# Designing a minibinder for a bacterial MIP18 family-like domain

The target is a bacterial MIP18 family-like domain-containing protein.

Target sequence: MEKREILEILKRVYDPDYVDQSIVDMGLVSEEDITIKDQEIQIAYGLTAPMCPFSAAIGLMIQYAIEKKLGLPVTVRLKEEHRQAGVMEEVLKDPQKCQELISKLHEFGIMERCVRL

Starting minibinder sequence: GPDDAPGTAEEAIEIIDEIAEAAAEVMSEDDKEAVRLLKEAAKEEPREVARMARAIRRELKESDGEADIYFILFIFLFNAKRMVREWLRRKAAQ

Modelled complex:
Amino acid sequence: MEKREILEILKRVYDPDYVDQSIVDMGLVSEEDITIKDQEIQIAYGLTAPMCPFSAAIGLMIQYAIEKKLGLPVTVRLKEEHRQAGVMEEVLKDPQKCQELISKLHEFGIMERCVRL
Amino acid sequence: GPDDAPGTAEEAIEIIDEIAEAAAEVMSEDDKEAVRLLKEAAKEEPREVARMARAIRRELKESDGEADIYFILFIFLFNAKRMVREWLRRKAAQ
């Protein structure tokens, strides 16, 4: 498994504010933000605005898309320049909370609209 | 009658105002405009807008932490922008 394969999956994850631009097209994640070490995938991602109230949503969509397509665990984090809320960083570290919020993204149609695998 | 619900547009707008007040500190100028337009859309499509607004208010009442609240507010703003975009598209097609 190579970074290009992961990047191709990320090209199918879309910014909630733009229906025709993936998070890759928007520059929120690039190949240099992907780390593959042994069987662990780590992805750093950015936000469209420094004051985004829901920094975790893009991370949760990335986690869902990679796990769904490859069946491998992935750790996501905000890029350093976007770390404005410790509460959202703690969400990404809590697997149970992540699954709860992923379920809400499905319930409200966000996952279906933004993750087009 | 007085034991009837207010019109669904009036209910939707009241709930939207409550949610927007809770979200005031995290809304961008674009978010504020989307909320304003959502209230205009509610006048024409009150059932759909009211259903979304009630669902968001319910989620806020059931939330038990700061992270949940911010996440639900994101869901509200996402749906507000989506519904406004779809409403404007329908108006342009008339």

All structures and effects on binding described here come from computation, not experiment.

## I56F

I56F is predicted to diminish binding sharply relative to the starting design, our initial baseline. Binder I56, in helix 3, rests against target F108. Phenylalanine might seem a natural partner for that ring, yet the variant finds no reliable binding position, leaving no contacts to explain the loss.

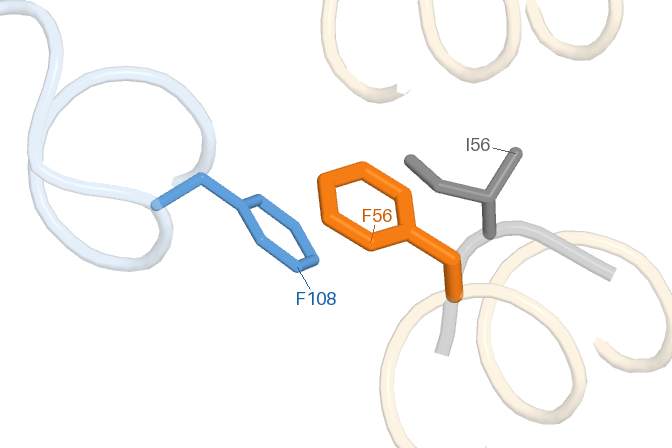
I56F beside target F108, with the old side chain in gray, the new one in orange and target residues in blue. Throughout, dashed lines are the polar contacts of just the one model drawn; a bond that most other predictions lack is treated as absent in the text.

## F71W

F71W ranks far worse. In the baseline, F71 reaches from binder helix 4 into a hydrophobic patch formed by target A57, L60, L101 and L105. With tryptophan, the binder's placement becomes uncertain, perhaps because the larger indole cannot fit the same space.

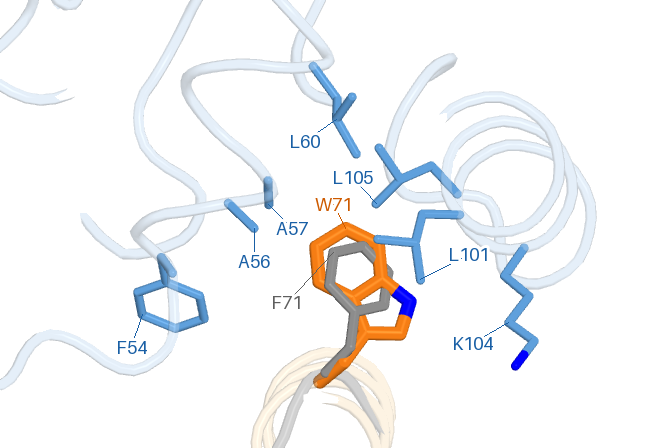
F71W among target F54, A56, A57, L60, L101, K104 and L105.

## I56L, E59I and D68Y

Together, I56L, E59I and D68Y make a much poorer predicted binder. Binder I56 and E59 both lie against target F108, while E59 and D68 form salt bridges to target K104 and K97, respectively. The variant has no convincing bound structure. Removing the acids that pair with those lysines is a plausible cause, but the substitutions cannot be judged separately.

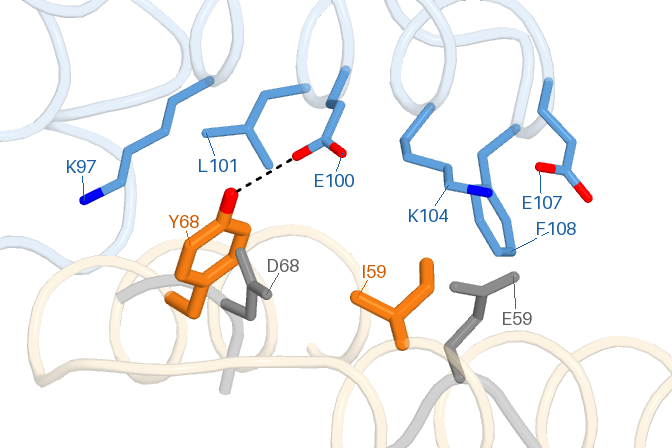
E59I and D68Y with target K97, E100, L101, K104, E107 and F108.

## S28T

S28T leaves predicted binding essentially unchanged. Neither serine nor threonine at this binder loop position makes a lasting contact with the target. Binder I72 now meets target K104, to no evident benefit, and the starting design remains the baseline.

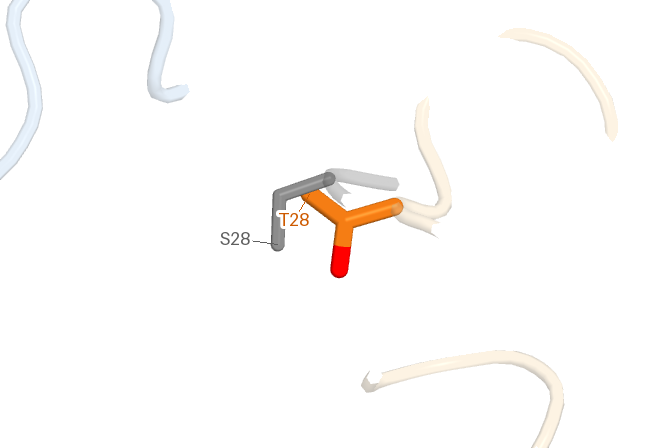
S28T, with no target residue near enough to show.

## R82K

R82K is computed to be unfavorable. Binder R82, in helix 4, lies along target R113, and arginines can stack their flat guanidinium groups despite sharing a charge. Lysine keeps a positive charge nearby but loses the packing, and the salt bridge from binder E86 to R113 also disappears. These losses probably outweigh a new contact between binder F71 and target K104.

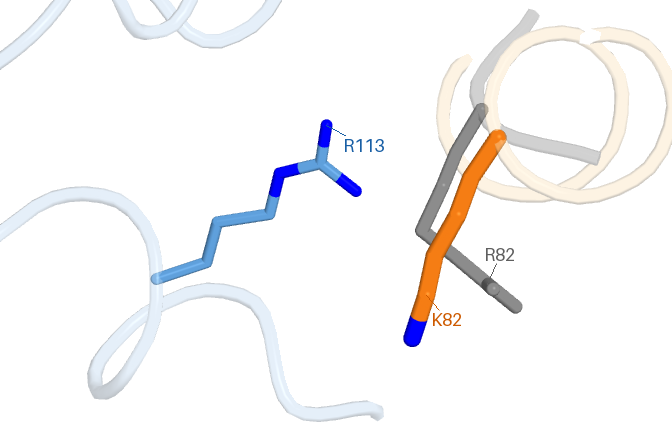
R82K next to target R113.

## F71W, F78Q and R82D

The combination of F71W, F78Q and R82D ranks far worse. Besides enlarging binder F71, it puts a polar side chain where F78 covers target P16, I110, R113 and C114, and an acid where R82 meets R113. No dependable complex emerges. Since F71W does the same alone, this says little about the other substitutions.

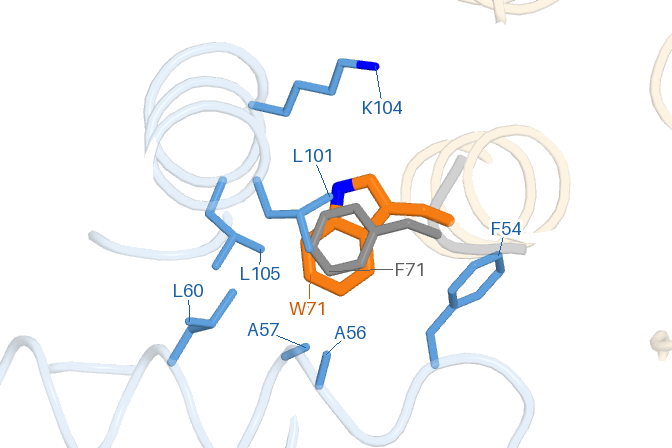
F71W from the combined variant, with target F54, A56, A57, L60, L101, K104 and L105.

## A22V, E33R and L73I

A22V, E33R and L73I are together predicted to improve binding. Binder positions 22 and 33, in helices 1 and 2, have no persistent target contact before or after. In helix 4, I73 grazes target P53, which L73 does not. Binder F71 also shifts from target A57 and L60 toward F54 and K104. The gain may reflect a subtle reseating of the helix, though no single substitution can be credited. All three enter the baseline.

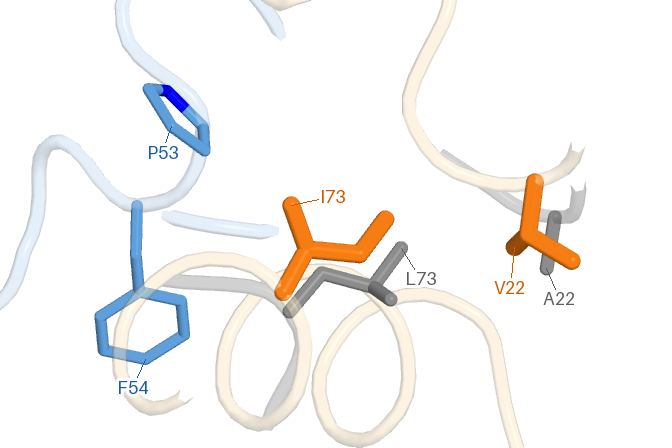
L73I and A22V, shown with target P53 and F54.

## E25F

E25F is a poorer predicted binder. Binder E25 sits in a loop and just brushes target M51; phenylalanine finds no steady partner at all. Binder F71 meanwhile leaves target F54 for A56 and L60. The new ring seems to bury nothing useful, though the contacts offer no firm explanation.

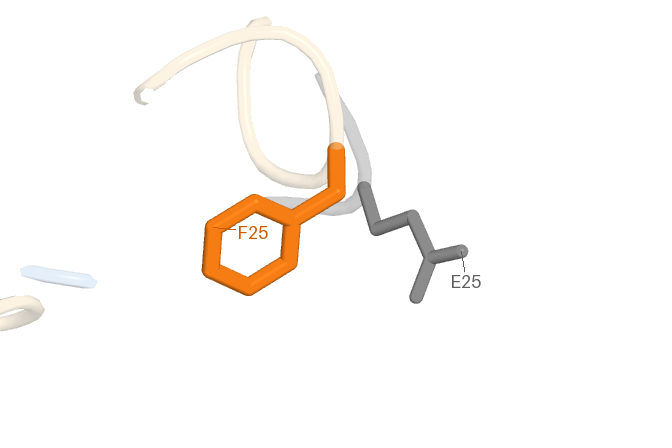
E25F, with no target residue within drawing range.

## L77N

L77N is predicted to boost binding. Binder L77, in helix 4, makes only glancing contact with target P53, and asparagine gives up even that. Binder F71 returns to target A57 and L60, leaving F54 and K104. A smaller neighbor may let the helix settle differently, but F71 has already moved both ways in better-ranked variants, so its shift is no clear cause. N77 is carried forward.

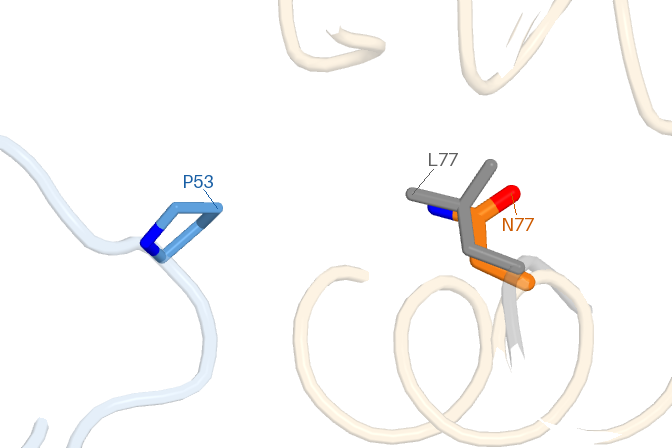
L77N near target P53.

## E59D

E59D is computed to be strongly unfavorable. Binder E59 forms a salt bridge with target K104 and lies against F108, close to the like-charged E107. Aspartate keeps the bridge and avoids E107, but loses F108. Binder A55 also loses F108, while I75 and F78 lose target I110 and C114, respectively. Charge alone appears insufficient here: glutamate's extra methylene probably supports both its own packing and the seating of its neighbors.

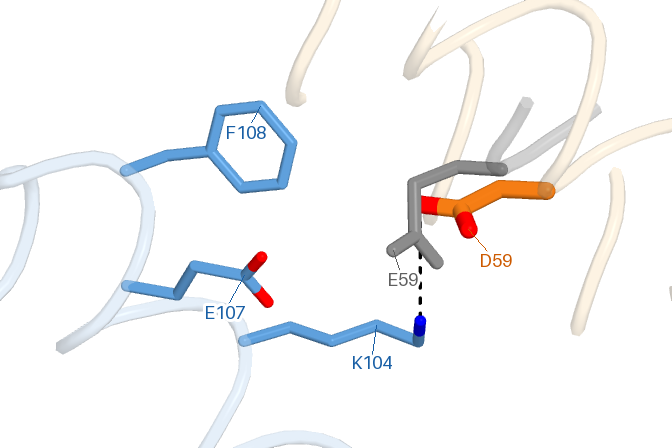
E59D with target K104, E107 and F108.

## I75Y

I75Y is predicted to impair binding severely. Binder I75, in helix 4, nestles against target F108 and I110, and tyrosine touches the same residues. The contacts therefore do not explain the drop, although a long ring with a hydroxyl may suit this nonpolar site less well than a compact branched chain.

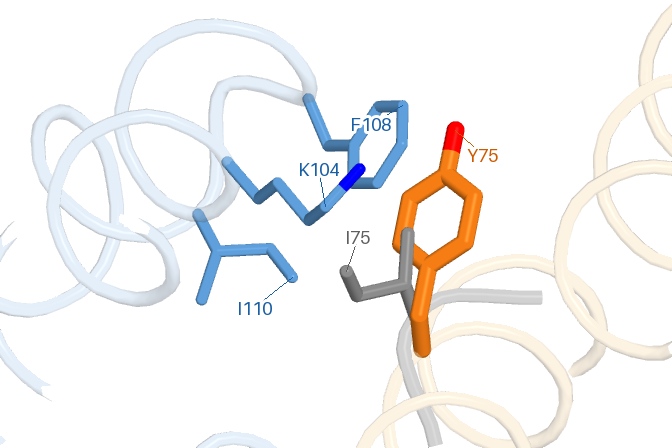
I75Y beside target K104, F108 and I110.

## I72M

I72M ranks about level with the baseline. Binder I72, in helix 4, has no regular target partner, whereas the longer methionine reaches target F108, and binder I75 picks up target K104. The extra contact brings no clear predicted advantage, so I72 stays.

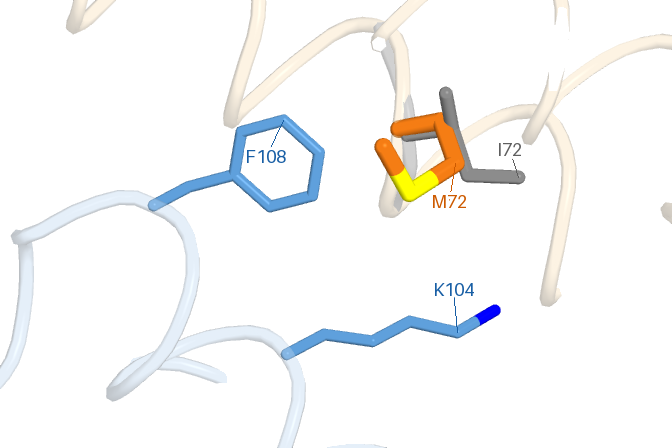
I72M near target K104 and F108.

## R82N

R82N ranks worse. Asparagine still touches target R113 and removes the like-charge pairing made by binder R82, which might be expected to help. With lysine also unfavorable, arginine's long, flat side chain seems to offer something that neither keeping nor removing the charge reproduces.

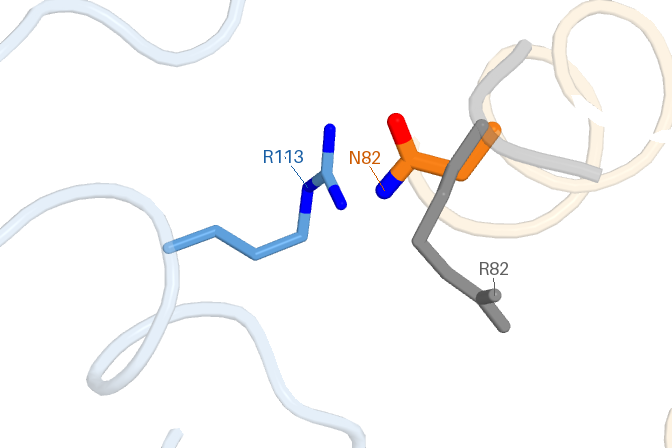
R82N next to target R113.

## I56W

I56W is predicted to boost binding greatly and joins the baseline. Tryptophan meets target F108 just as isoleucine does, but the surrounding interface rearranges. Binder E59 now lies along target K104, and binder E66 and Y70 reach target V87. In exchange, binder V26 and Y70 leave target P53, and F71 leaves target A57.

The broad indole may seat helix 3 more effectively against F108. Aromaticity alone is an inadequate explanation, given the I56F result. That variant was built on the starting design, however, so the intervening substitutions may also matter.

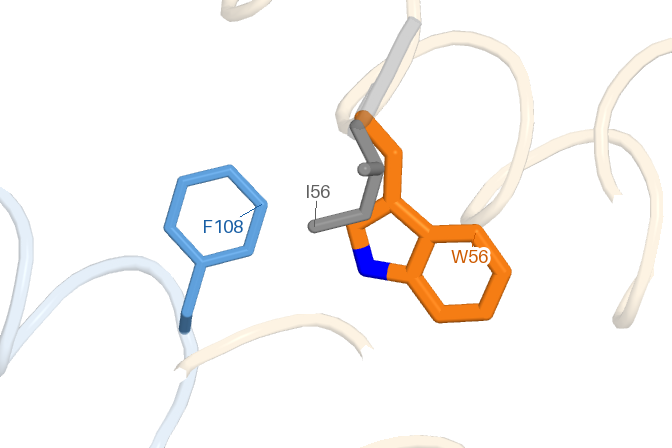
I56W against target F108.

## F74W

F74W is predicted to diminish binding. Binder F74, in helix 4, sits among target P16, P53, F54, A57 and I110. Tryptophan trades P53 for L105, and binder Y70 loses target V87. The larger ring may nudge the helix out of a position that phenylalanine already suits.

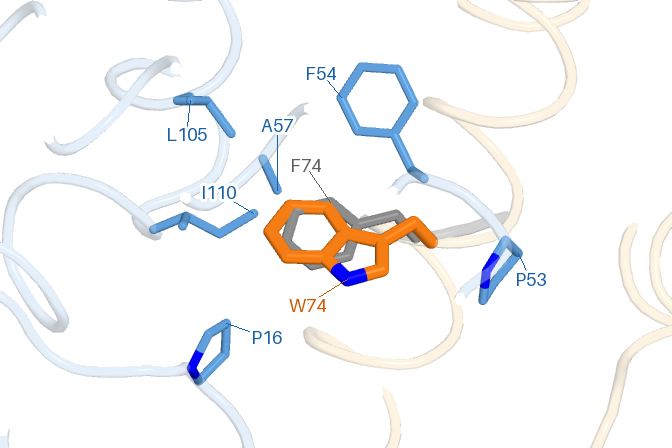
F74W among target P16, P53, F54, A57, L105 and I110.

## F78Y

F78Y is computed to be roughly neutral. Either ring at this binder position covers target P16, I110 and R113, suggesting room for the hydroxyl. Binder R82 and E86 re-engage R113, adding packing and a salt bridge along with a like-charge approach. There is no net predicted gain, and F78 is retained.

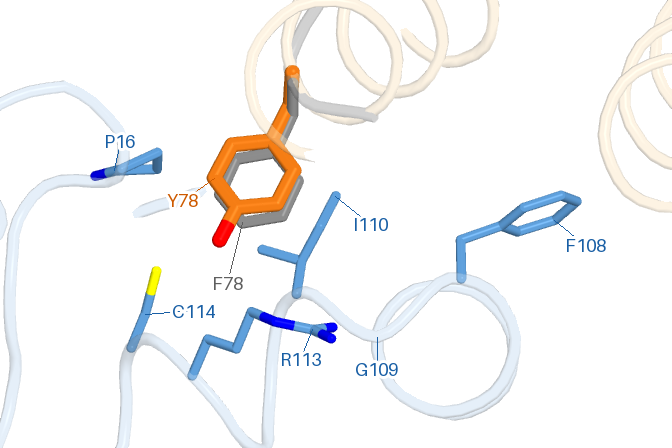
F78Y with target P16, F108, G109, I110, R113 and C114.

## A55R, F74W and N79E

Combining A55R, F74W and N79E gives a far poorer predicted binder. Binder R55 keeps alanine's contact with target F108 and adds a hydrogen bond to the E107 backbone. Binder E79 exchanges asparagine's hydrogen bond to the F108 backbone for a salt bridge with target R113. W74 gains target L105 but loses P16.

Elsewhere, binder W56 comes away from F108, and E59 no longer lies along target K104. The new polar links apparently cannot repay the disturbed packing. F74W is unfavorable alone, and the further loss cannot be divided between A55R and N79E.

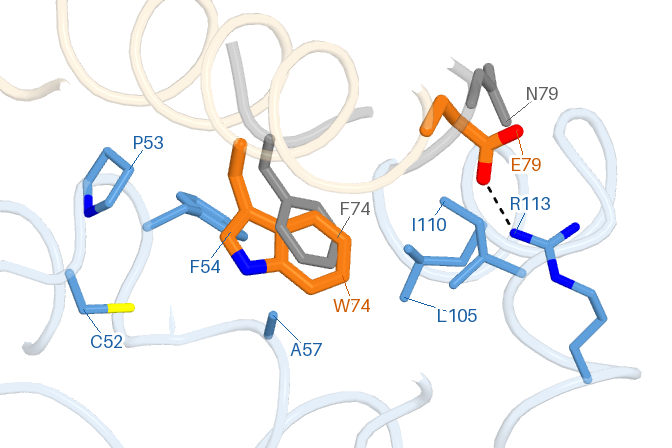
F74W and N79E with target C52, P53, F54, A57, L105, I110 and R113.

## R58Q

R58Q makes little difference to predicted binding. Binder R58, in helix 3, forms a salt bridge with target E107, while glutamine has no stable contact. The bridge thus seems dispensable, perhaps because water competes for it. The baseline keeps R58.

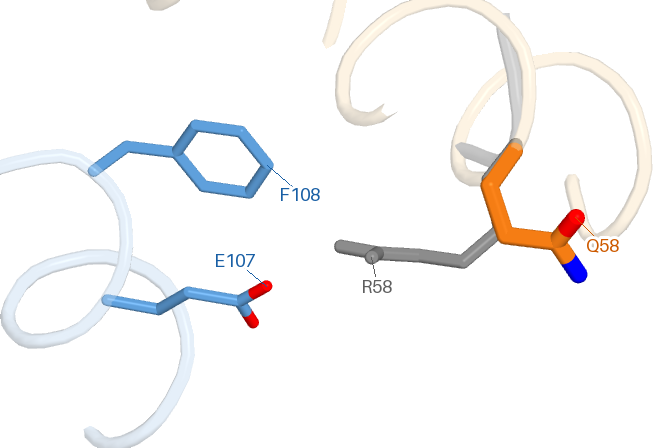
R58Q near target E107 and F108.

## The final design

The best design is the I56W variant, which also carries A22V, E33R, L73I and L77N. It ranks far better than the start, and its interface is predicted with confidence.

Final sequence: GPDDAPGTAEEAIEIIDEIAEVAAEVMSEDDKRAVRLLKEAAKEEPREVARMARAWRRELKESDGEADIYFIIFIFNFNAKRMVREWLRRKAAQ

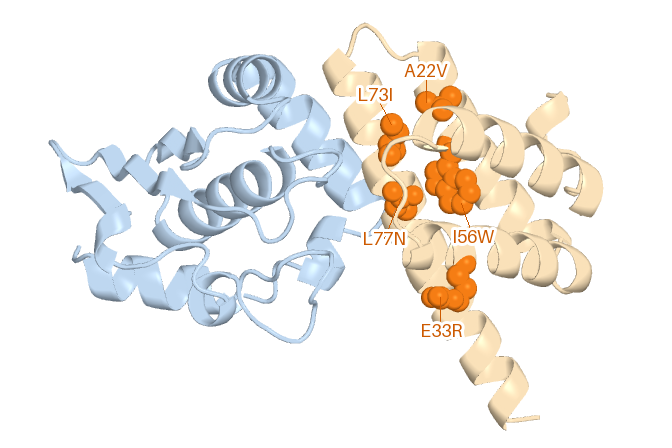
The final complex, with the target in pale blue, the binder in pale orange and side chains that differ from the start as orange spheres.

## What this target wants from a binder

The predictions favor closely fitted nonpolar packing from binder helices 3 and 4. Target F108 is the focus, surrounded by binder M52, A55, W56, E59 and I75, with N79 hydrogen-bonding to its backbone. Tryptophan is preferred at 56, at least alongside the other retained substitutions, and compact isoleucine at 75.

Along binder helix 4, phenylalanine is favored at 71, against target F54, L101, K104 and L105, and at 74, against P16, P53, F54, A57 and I110. Position 78 accepts phenylalanine or tyrosine, and 77 does better with asparagine than leucine. Binder Y70 extends the interface to target Q84, V87 and M88, while I73 meets P53.

Among the binder's charged residues, the predictions favor glutamate at 59, long enough to pair with target K104 and reach F108. Arginine is preferred at 82, although it makes no steady contact in the final complex. Binder D68 and K81 pair with target K97 and D17, respectively, but neither is tested alone, and the R58 salt bridge appears optional.

The changes to avoid are enlarging binder positions 71, 74 or 75, shortening E59, and adding polar links at the expense of packing around target F108. An extra contact is not by itself a sign of better predicted binding.